A binder for this site on a HAD family hydrolase from Mycobacteriaceae has to satisfy two kinds of chemistry at once. Leucine, proline and aromatic side chains offer nonpolar surface to bury, but they lie among charged residues and loops with exposed backbone. Covering those polar groups strips them of water, at a cost unless the binder supplies new hydrogen bonds.

Target sequence: MTWTCVLFDLDGTIANSAKNITESFAATLNELGLPVPAPDALRTWVGPPPAETFRVRFGFDDAAAEHARQLYRKHYQRIGNADIRPFDEVLPALEALAQQDIPMAVATSKPEHTAVEVLGRLGLARYFVTVSGASRDETISDKASIVGEALRRLTADGVDTSNPVMVGDRLHDVLGAAEHGVPTILVDWGYGEPVEHARALVTVGSADALTETLLGR

Starting design, a minibinder of 93 residues: MARRSGRGRGRALTPEEERERQIVREMLKRRIAQLEREIPRMTDPKERFMAKIKLAHFKHTLELANQGDYTAILEMYDGMEQMDRKEAARRRR

This is the structural model for those sequences.
């Protein structure tokens, strides 16, 4: 036992949610009259907050990014999350940590209320002491703030946060956790590109590898 | 096959990637010029706002294409092919 608590990203780590997210981006771009990339390209957009994607990838100013974010949320709500499934690779690790009484939290850039809904639908909410997500209006949605809030809530609940680890699939998980001195294990079944792996503690590709890394076996 | 990955500023493009870059650059220049002519004549505030959004995106993507950012080039190229196929299908009807 090395880690005192574990933080998990949601989309791309626990939840296989690319379909509804990429369809929401595609519908948004179509409504804006912009070219819609192929689905494989859109999968690489999954993870960061939508407004950041519009600012960084599209060069939108704040007003345009907020307009696009609102369109994205409209389409996301219309499309819904009924088709979201968990990644099979993460499930054994969640169960193993629970059996060892190692506290877990979610730290996601997804709006917190939506993240709670997704976890509830998947039957996975029971694993987590807390779910830290973006504010409802998404004005607080950067990963560093979300990780910090997850750690604060865990500490307030009496959890030992002296040696945390993050599990995620994107570079923004690594960088956000690193702002708090928290190392990140990246999973390769998510939506990140191989170039993102350089600053991770380790990258794992299977249920067994993840479990071994988390439990020190 | 696996998609080419990485934000590609500064790496050498293959001949095919360079061809795609030039196609994207020329399309963006044309659309930017068209929007710059049209926006001052637009009287509907919502239509003008939407046109300004497109203009900002096309200018940003042109800058990335000029820098050789292959991810931006590929994403725009794929979208352009879909638009061209839809237009060709409409013309046959």
């Amino acid at each position: 036992m090395t880690w005192t608590c574990v933080l998990f990203d949601l989309d791309g780590t626990i939840a296989n949610s690319a379909k509804n997210i990429t369809e929401s981006f595609a519908a948004t771009l179509n409504e804006l009259g912009l070219p819609v990339p192929a689905p494989d390209a859109l999968r690489t957009w999954v993870g960061p907050p939508p407004a950041e994607t519009f600012r960084v990838r599209f060069g939108f100013d704040d007003a345009a990014a907020e307009h696009a974010r609102q369109l994205y949320r409209k389409h996301y709500q219309r499309i819904g999350n009924a088709d979201i499934r968990p990644f099979d690779e993460v499930l054994p690790a969640l169960e193993a940590l629970a059996q060892q009484d190692i506290p877990m939290a979610v730290a996601t850039s997804k709006p917190e209320h939506t993240a709670v809904e997704v976890l509830g639908r998947l039957g996975l909410a029971r694993y987590f002491v807390t779910v830290s997500g973006a504010s409802r209006d998404e004005t607080i949605s950067d990963k560093a703030s979300i990780v910090g809030e997850a750690l604060r809530r865990l500490t307030a609940d009496g959890v030992d946060t002296s040696n945390p680890v993050m599990v995620g699939d994107r570079l923004h998980d690594v960088l956000g956790a690193a702002e708090h001195g928290v190392p990140t294990i990246l999973v390769d079944w998510g939506y990140g590109e191989p170039v993102e792996h350089a600053r991770a503690l380790v990258t794992v590709g299977s249920a067994d590898a993840l479990t071994e890394t988390l439990l020190g076996r | 096959m696996a998609r080419r990955s990485g934000r590609g500023r500064g790496r050498a493009l293959t001949p095919e990637e360079e061809r795609e870059r030039q196609i994207v650059r020329e399309m963006l220049k044309r659309r930017i010029a068209q929007l710059e002519r049209e926006i001052p004549r637009m009287t509907d505030p919502k239509e003008r706002f939407m046109a300004k959004i497109k203009l900002a995106h096309f200018k940003h993507t042109l800058e990335l294409a000029n820098q050789g950012d292959y991810t931006a080039i590929l994403e725009m190229y794929d979208g352009m092919e879909q638009m061209d196929r839809k237009e060709a299908a409409r013309r046959r009807r």

The binder meets the target with its second and third helices. Every structure here is computed, and every verdict on binding comes from a prediction about the interface rather than from a measurement.

## Variant 1: G79I

G79I likely disfavors complex formation, and by a large margin. In the starting design, G79 on helix 3 just grazes the target's P35 and V36. With isoleucine there, no reliable complex is predicted, so no new contacts can be examined. The helix may pass too close to the target's loop to admit a branched side chain. Glycine stays.

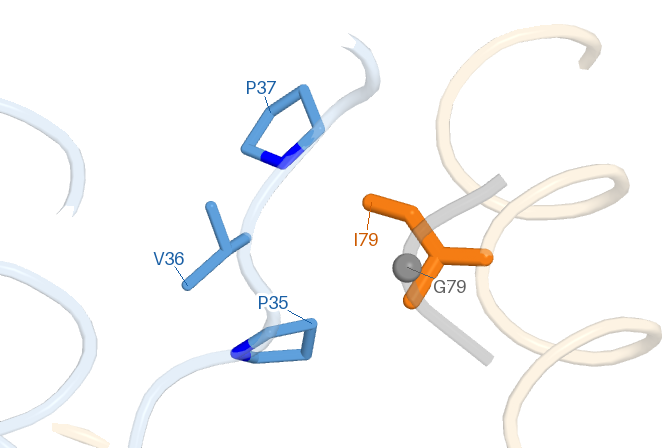
G79I beside target P35, V36 and P37, with the old residue in gray, the new side chain in orange and the target's residues in blue. Throughout, dashed lines are the polar contacts of just the one model drawn; some don't hold up in repeat predictions, and the text doesn't count them.

## Variant 2: M76W

The M76W substitution is predicted to leave affinity about the same. At this helix 3 position, methionine and tryptophan both rest against the target's P35. The larger side chain finds no additional partner, which suggests that either nonpolar surface covers the proline adequately. The substitution is not carried forward.

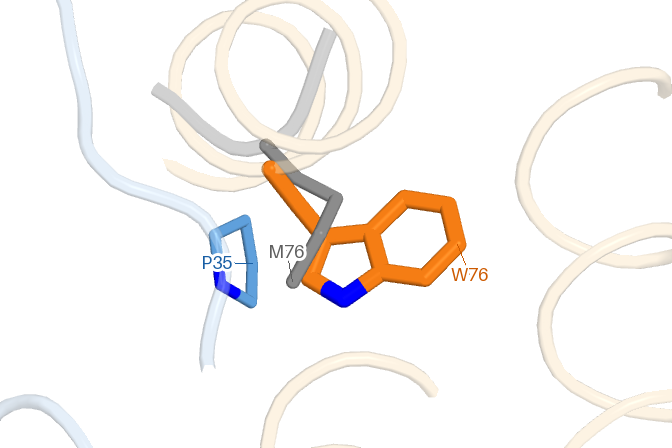
M76W beside target P35.

## Variant 3: R3A/F49I

Predicted affinity after R3A/F49I stands far below that of the best design so far, still the starting sequence. The binder's R3 lies in a loop without lasting target contact, whereas F49 on helix 2 lies against the target's H67. The variant has no dependable modelled complex. Losing a flat aromatic partner for the histidine is the more plausible cause, although the two substitutions are not separated. Neither is kept.

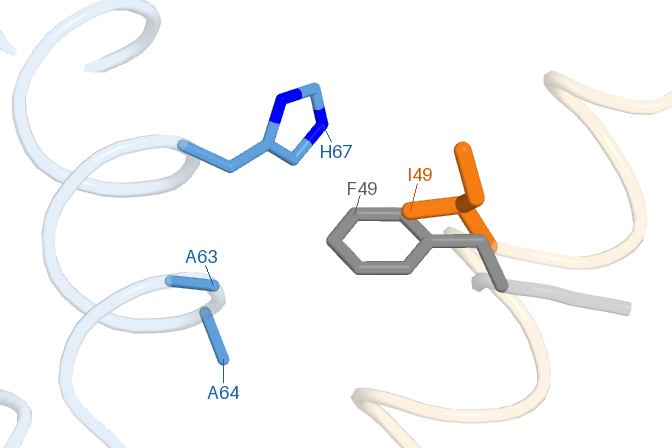
F49I with target A63, A64 and H67.

## Variant 4: R7Q/I53Y

R7Q/I53Y likely works strongly against complex formation. The binder's loop residue R7 has no regular partner, but I53 on helix 2 nestles against the target's F60 and A64. After the change, the binder cannot be placed on the target with confidence. Tyrosine may be too long or too polar for the space that isoleucine fills, though a contribution from R7Q cannot be excluded. Both are dropped.

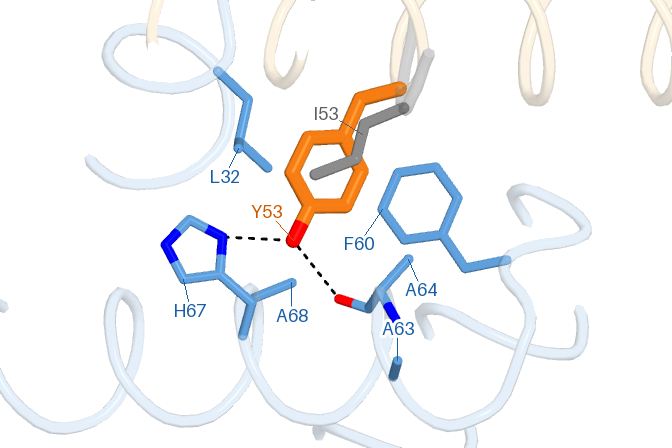
I53Y among target L32, F60, A63, A64, H67 and A68.

## Variant 5: A56Q

The A56Q substitution greatly boosts predicted affinity. Alanine on helix 2 only brushes the target's F58 and G59. Glutamine reaches farther, lying against target F60 and hydrogen bonding to both the backbone and the side chain of target D61. The binder's I53 also gains contact with target H67. Glutamine seems suited to this mixed patch because its methylene groups can cover a ring while its amide donates and accepts hydrogen bonds. This variant becomes the best design so far.

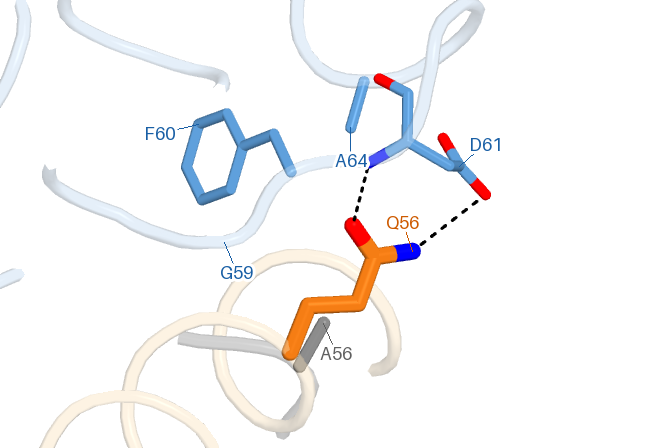
A56Q with target G59, F60, D61 and A64.

## Variant 6: G79W

Modelled affinity after G79W stands below that of the best design so far. Glycine skims the target's P35, V36 and P37. Tryptophan presses on P35, but the binder shifts: its K54 loses target L34, and its F58 loses both L34 and P35. Making room for the ring apparently costs more than the new contact returns. Glycine is retained.

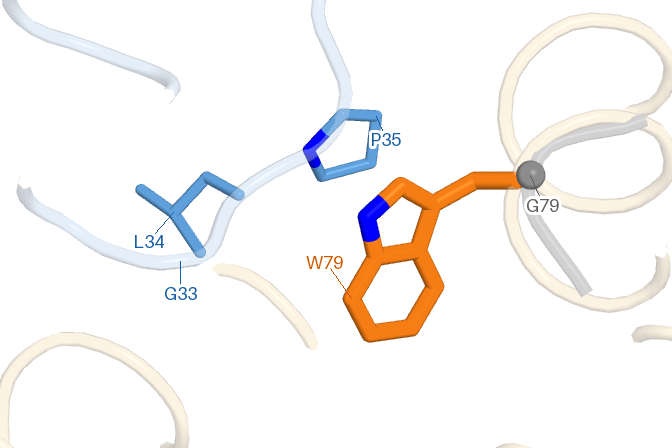
G79W near target G33, L34 and P35, with the old binder laid onto the new pose.

## Variant 7: F49L

F49L likely disfavors complex formation. In the best design so far, phenylalanine touches the target's A63 and H67, while leucine reaches only H67. The binder's H57 gains a hydrogen bond to the backbone of target F58, evidently without making up the difference. Together with variant 3, this suggests that a broad ring fits here better than a branched aliphatic group. F49 stays.

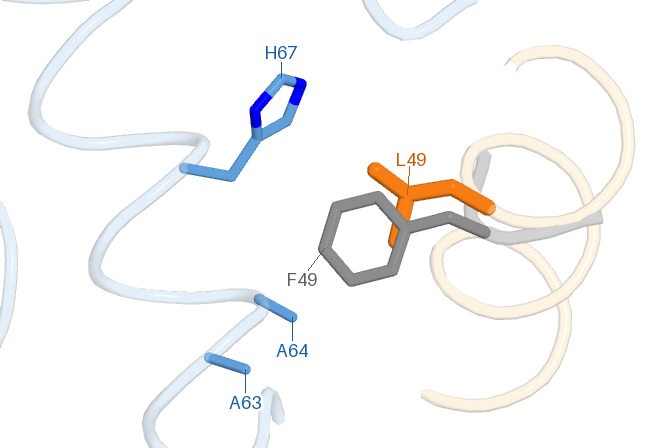
F49L with target A63, A64 and H67.

## Variant 8: E26A

The E26A substitution is expected to spare affinity for the target. Position 26 lies on helix 1, where neither glutamate nor alanine makes persistent target contact, so removing the charge probably matters little to the interface. The design keeps E26.

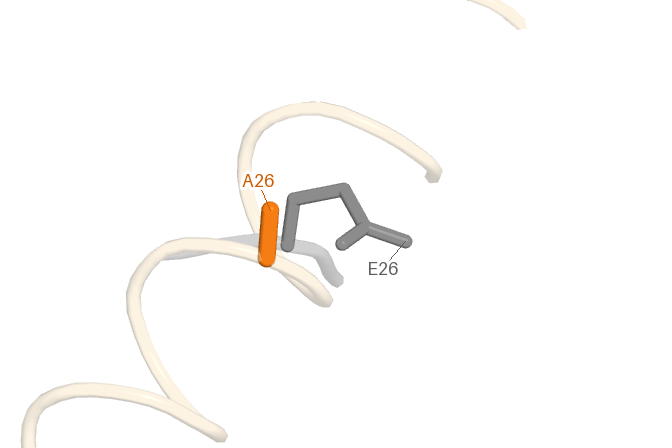
E26A, with no target residue close enough to be drawn.

## Variant 9: G79N

Computed affinity after G79N falls far below that of the best design so far. Asparagine makes firmer contact with target P35 than glycine does, yet the binder's F49, I53 and K54 lose their contacts with target A63, H67 and L34, respectively. Branched, aromatic and polar replacements have all fared worse than glycine. The likely common cause is that a side chain here disturbs the seating of the binder, although the penalty does not simply follow size. G79 remains.

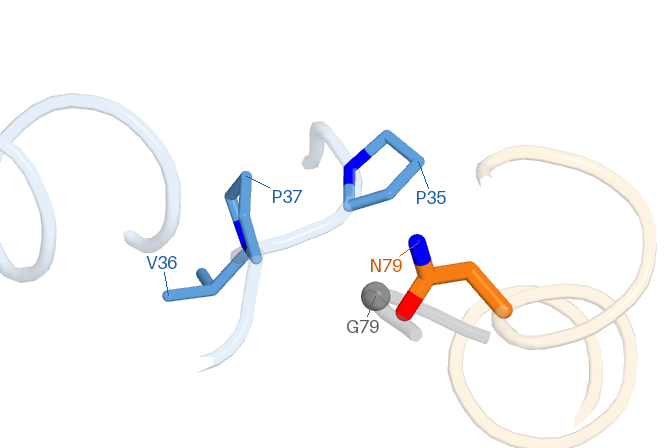
G79N beside target P35, V36 and P37.

## Variant 10: R4G/E75Q

R4G/E75Q likely makes complex formation less favorable. E75 on helix 3 lies against the target's P37 and W45, hydrogen bonds to W45 and forms a salt bridge with target R57. Neutral glutamine touches target P37 and A41 but makes neither polar interaction, and the binder's F58 loses target P35. In the binder's loop, R4G removes only a glancing contact with target E193. The loss of the carboxylate is the likelier explanation, though it is not tested alone. Neither substitution is kept.

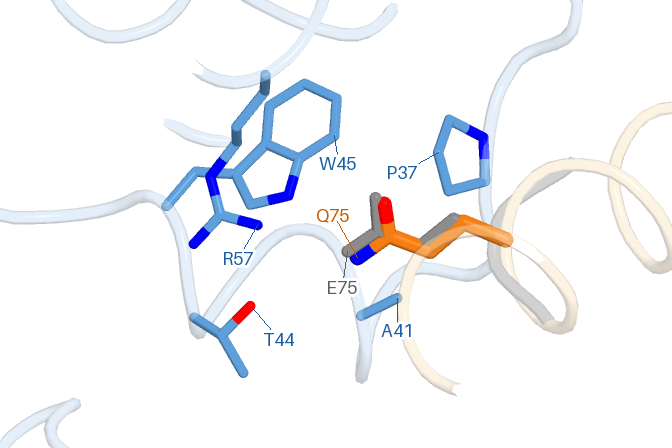
E75Q with target P37, A41, T44, W45 and R57.

## Variant 11: M83W

The M83W substitution raises predicted affinity. Methionine on helix 3 contacts only the target's P35. Tryptophan spreads over L34 and P35 and hydrogen bonds to the backbone of target G33. The indole probably suits this loop because it combines a wide nonpolar face with an NH donor for an exposed carbonyl. M83W joins A56Q in the best design so far.

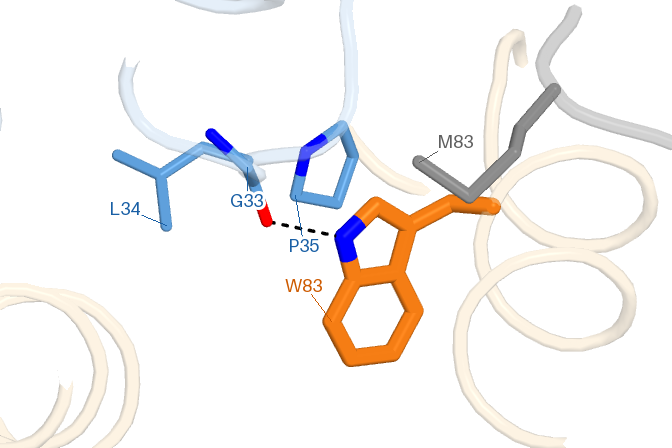
M83W with target G33, L34 and P35.

## Variant 12: Q56I

Predicted affinity after Q56I stands far below that of the best design so far. Isoleucine sits against the target's G59 and F60 but cannot reproduce glutamine's hydrogen bonds to D61. Elsewhere, the binder's M80 gains target P35, while its F49 loses target A63 and its D78 loses target A38. Since alanine and isoleucine both fare much worse than glutamine, the amide appears to matter more than bulk alone. Q56 stays.

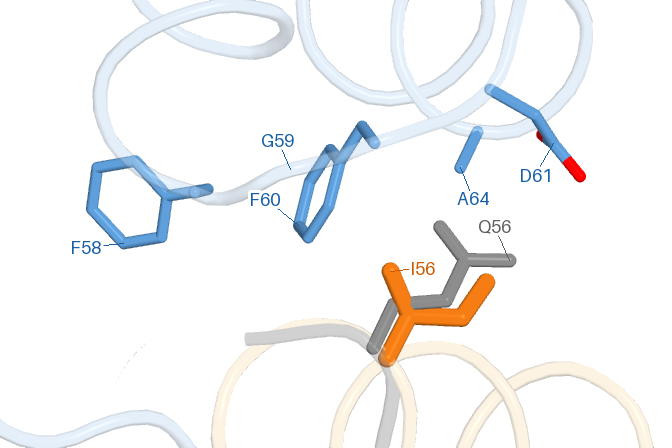
Q56I with target F58, G59, F60, D61 and A64.

## Variant 13: H60Y

H60Y likely leaves complex formation essentially unaffected. Histidine on helix 2 hydrogen bonds to the backbone of target V56 and lies over target F58 and G59. Tyrosine preserves these interactions and adds packing against target V56 and R57. The contacts do not explain why the extra packing brings no clear benefit. Histidine is retained.

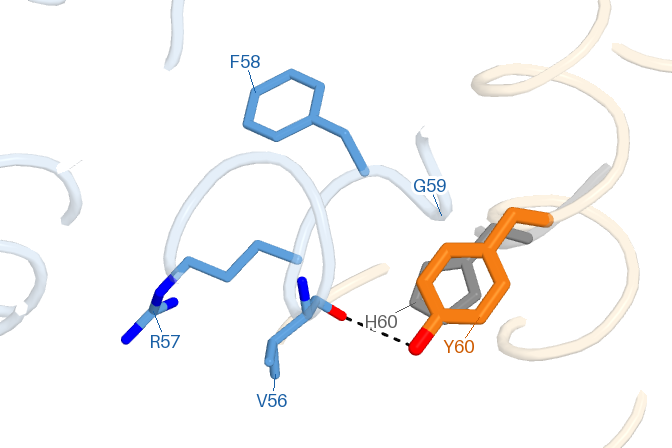
H60Y with target V56, R57, F58 and G59.

## Variant 14: K54R/M76F

The K54R/M76F pair boosts modelled affinity. On helix 2, arginine keeps lysine's contacts with the target's G33 and L34 and adds a hydrogen bond to the backbone of L32. On helix 3, phenylalanine covers target P35 as methionine did. The binder's H57 and H60 gain hydrogen bonds to the backbones of target F58 and R57, respectively, while the binder's F58 loses P35.

Arginine's guanidinium group is a good donor to backbone carbonyls and could account for the gain. Neither substitution is tried alone, however, so the credit belongs to the pair. Both are carried forward.

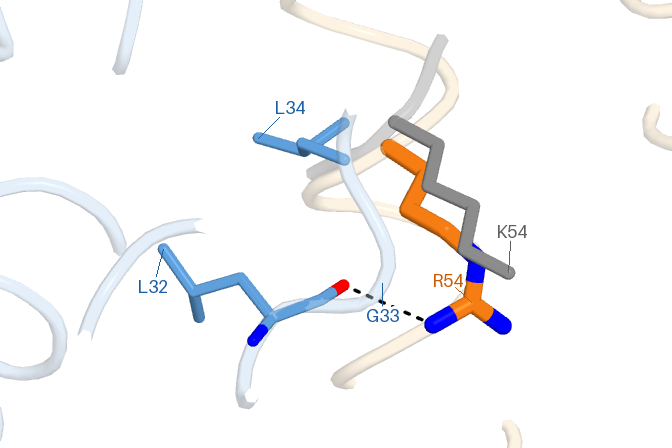
K54R with target L32, G33 and L34.

## Variant 15: R54Y

Expected affinity after R54Y lies far below that of the best design so far. Tyrosine still hydrogen bonds to the backbone of target L32 and touches L34, but it trades contact with G33 for packing against L32. Meanwhile, the binder's I53 loses target L32 and H67, and its H57 loses target L34. The rigid ring may displace its neighbors where a flexible lysine or arginine fits around them. R54 stays.

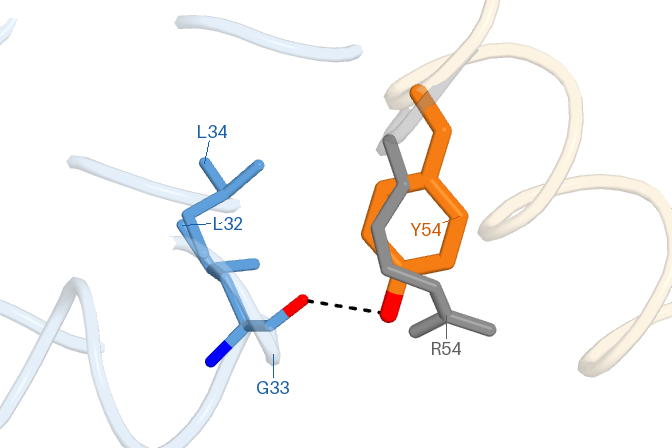
R54Y with target L32, G33 and L34.

## What the target asks of a binder

The best design overall is variant 14, which carries K54R/A56Q/M76F/M83W. Its interface is modelled with confidence, and its predicted binding is far better than that of the starting design.

Final sequence: MARRSGRGRGRALTPEEERERQIVREMLKRRIAQLEREIPRMTDPKERFMAKIRLQHFKHTLELANQGDYTAILEFYDGMEQWDRKEAARRRR

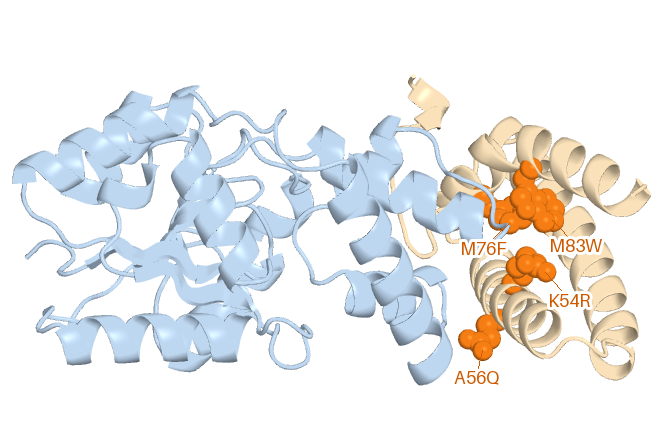
The whole final complex, with the target in pale blue, the binder in pale orange and the side chains that differ from the start as orange spheres.

On helix 2, the predictions favor an aromatic ring at position 49 against target A63 and H67, and probably a compact nonpolar residue at 53 against target F60 and A64. Glutamine at 56, paired with target D61, has the clearest support. Position 54 appears to need a long, flexible donor such as arginine beside target L32 to L34. The binder's H57 and H60 hydrogen bond to the target's backbone, with tyrosine an acceptable alternative at 60.

On helix 3, the predictions favor glycine at 79 and tryptophan at 83, alongside the target loop that contains P35. Glutamate seems preferred at 75, where it meets target W45 and R57. Position 76 is more permissive, accepting methionine or an aromatic ring against the proline.

The predictions argue against a side chain at binder position 79, a purely nonpolar residue at 56, a branched aliphatic residue at 49 and tyrosine at 54. With less certainty, they also discourage tyrosine at 53 and loss of the charge at 75. Overall, they favor side chains that cover nonpolar surface and satisfy the polar groups beside it without disturbing neighboring contacts.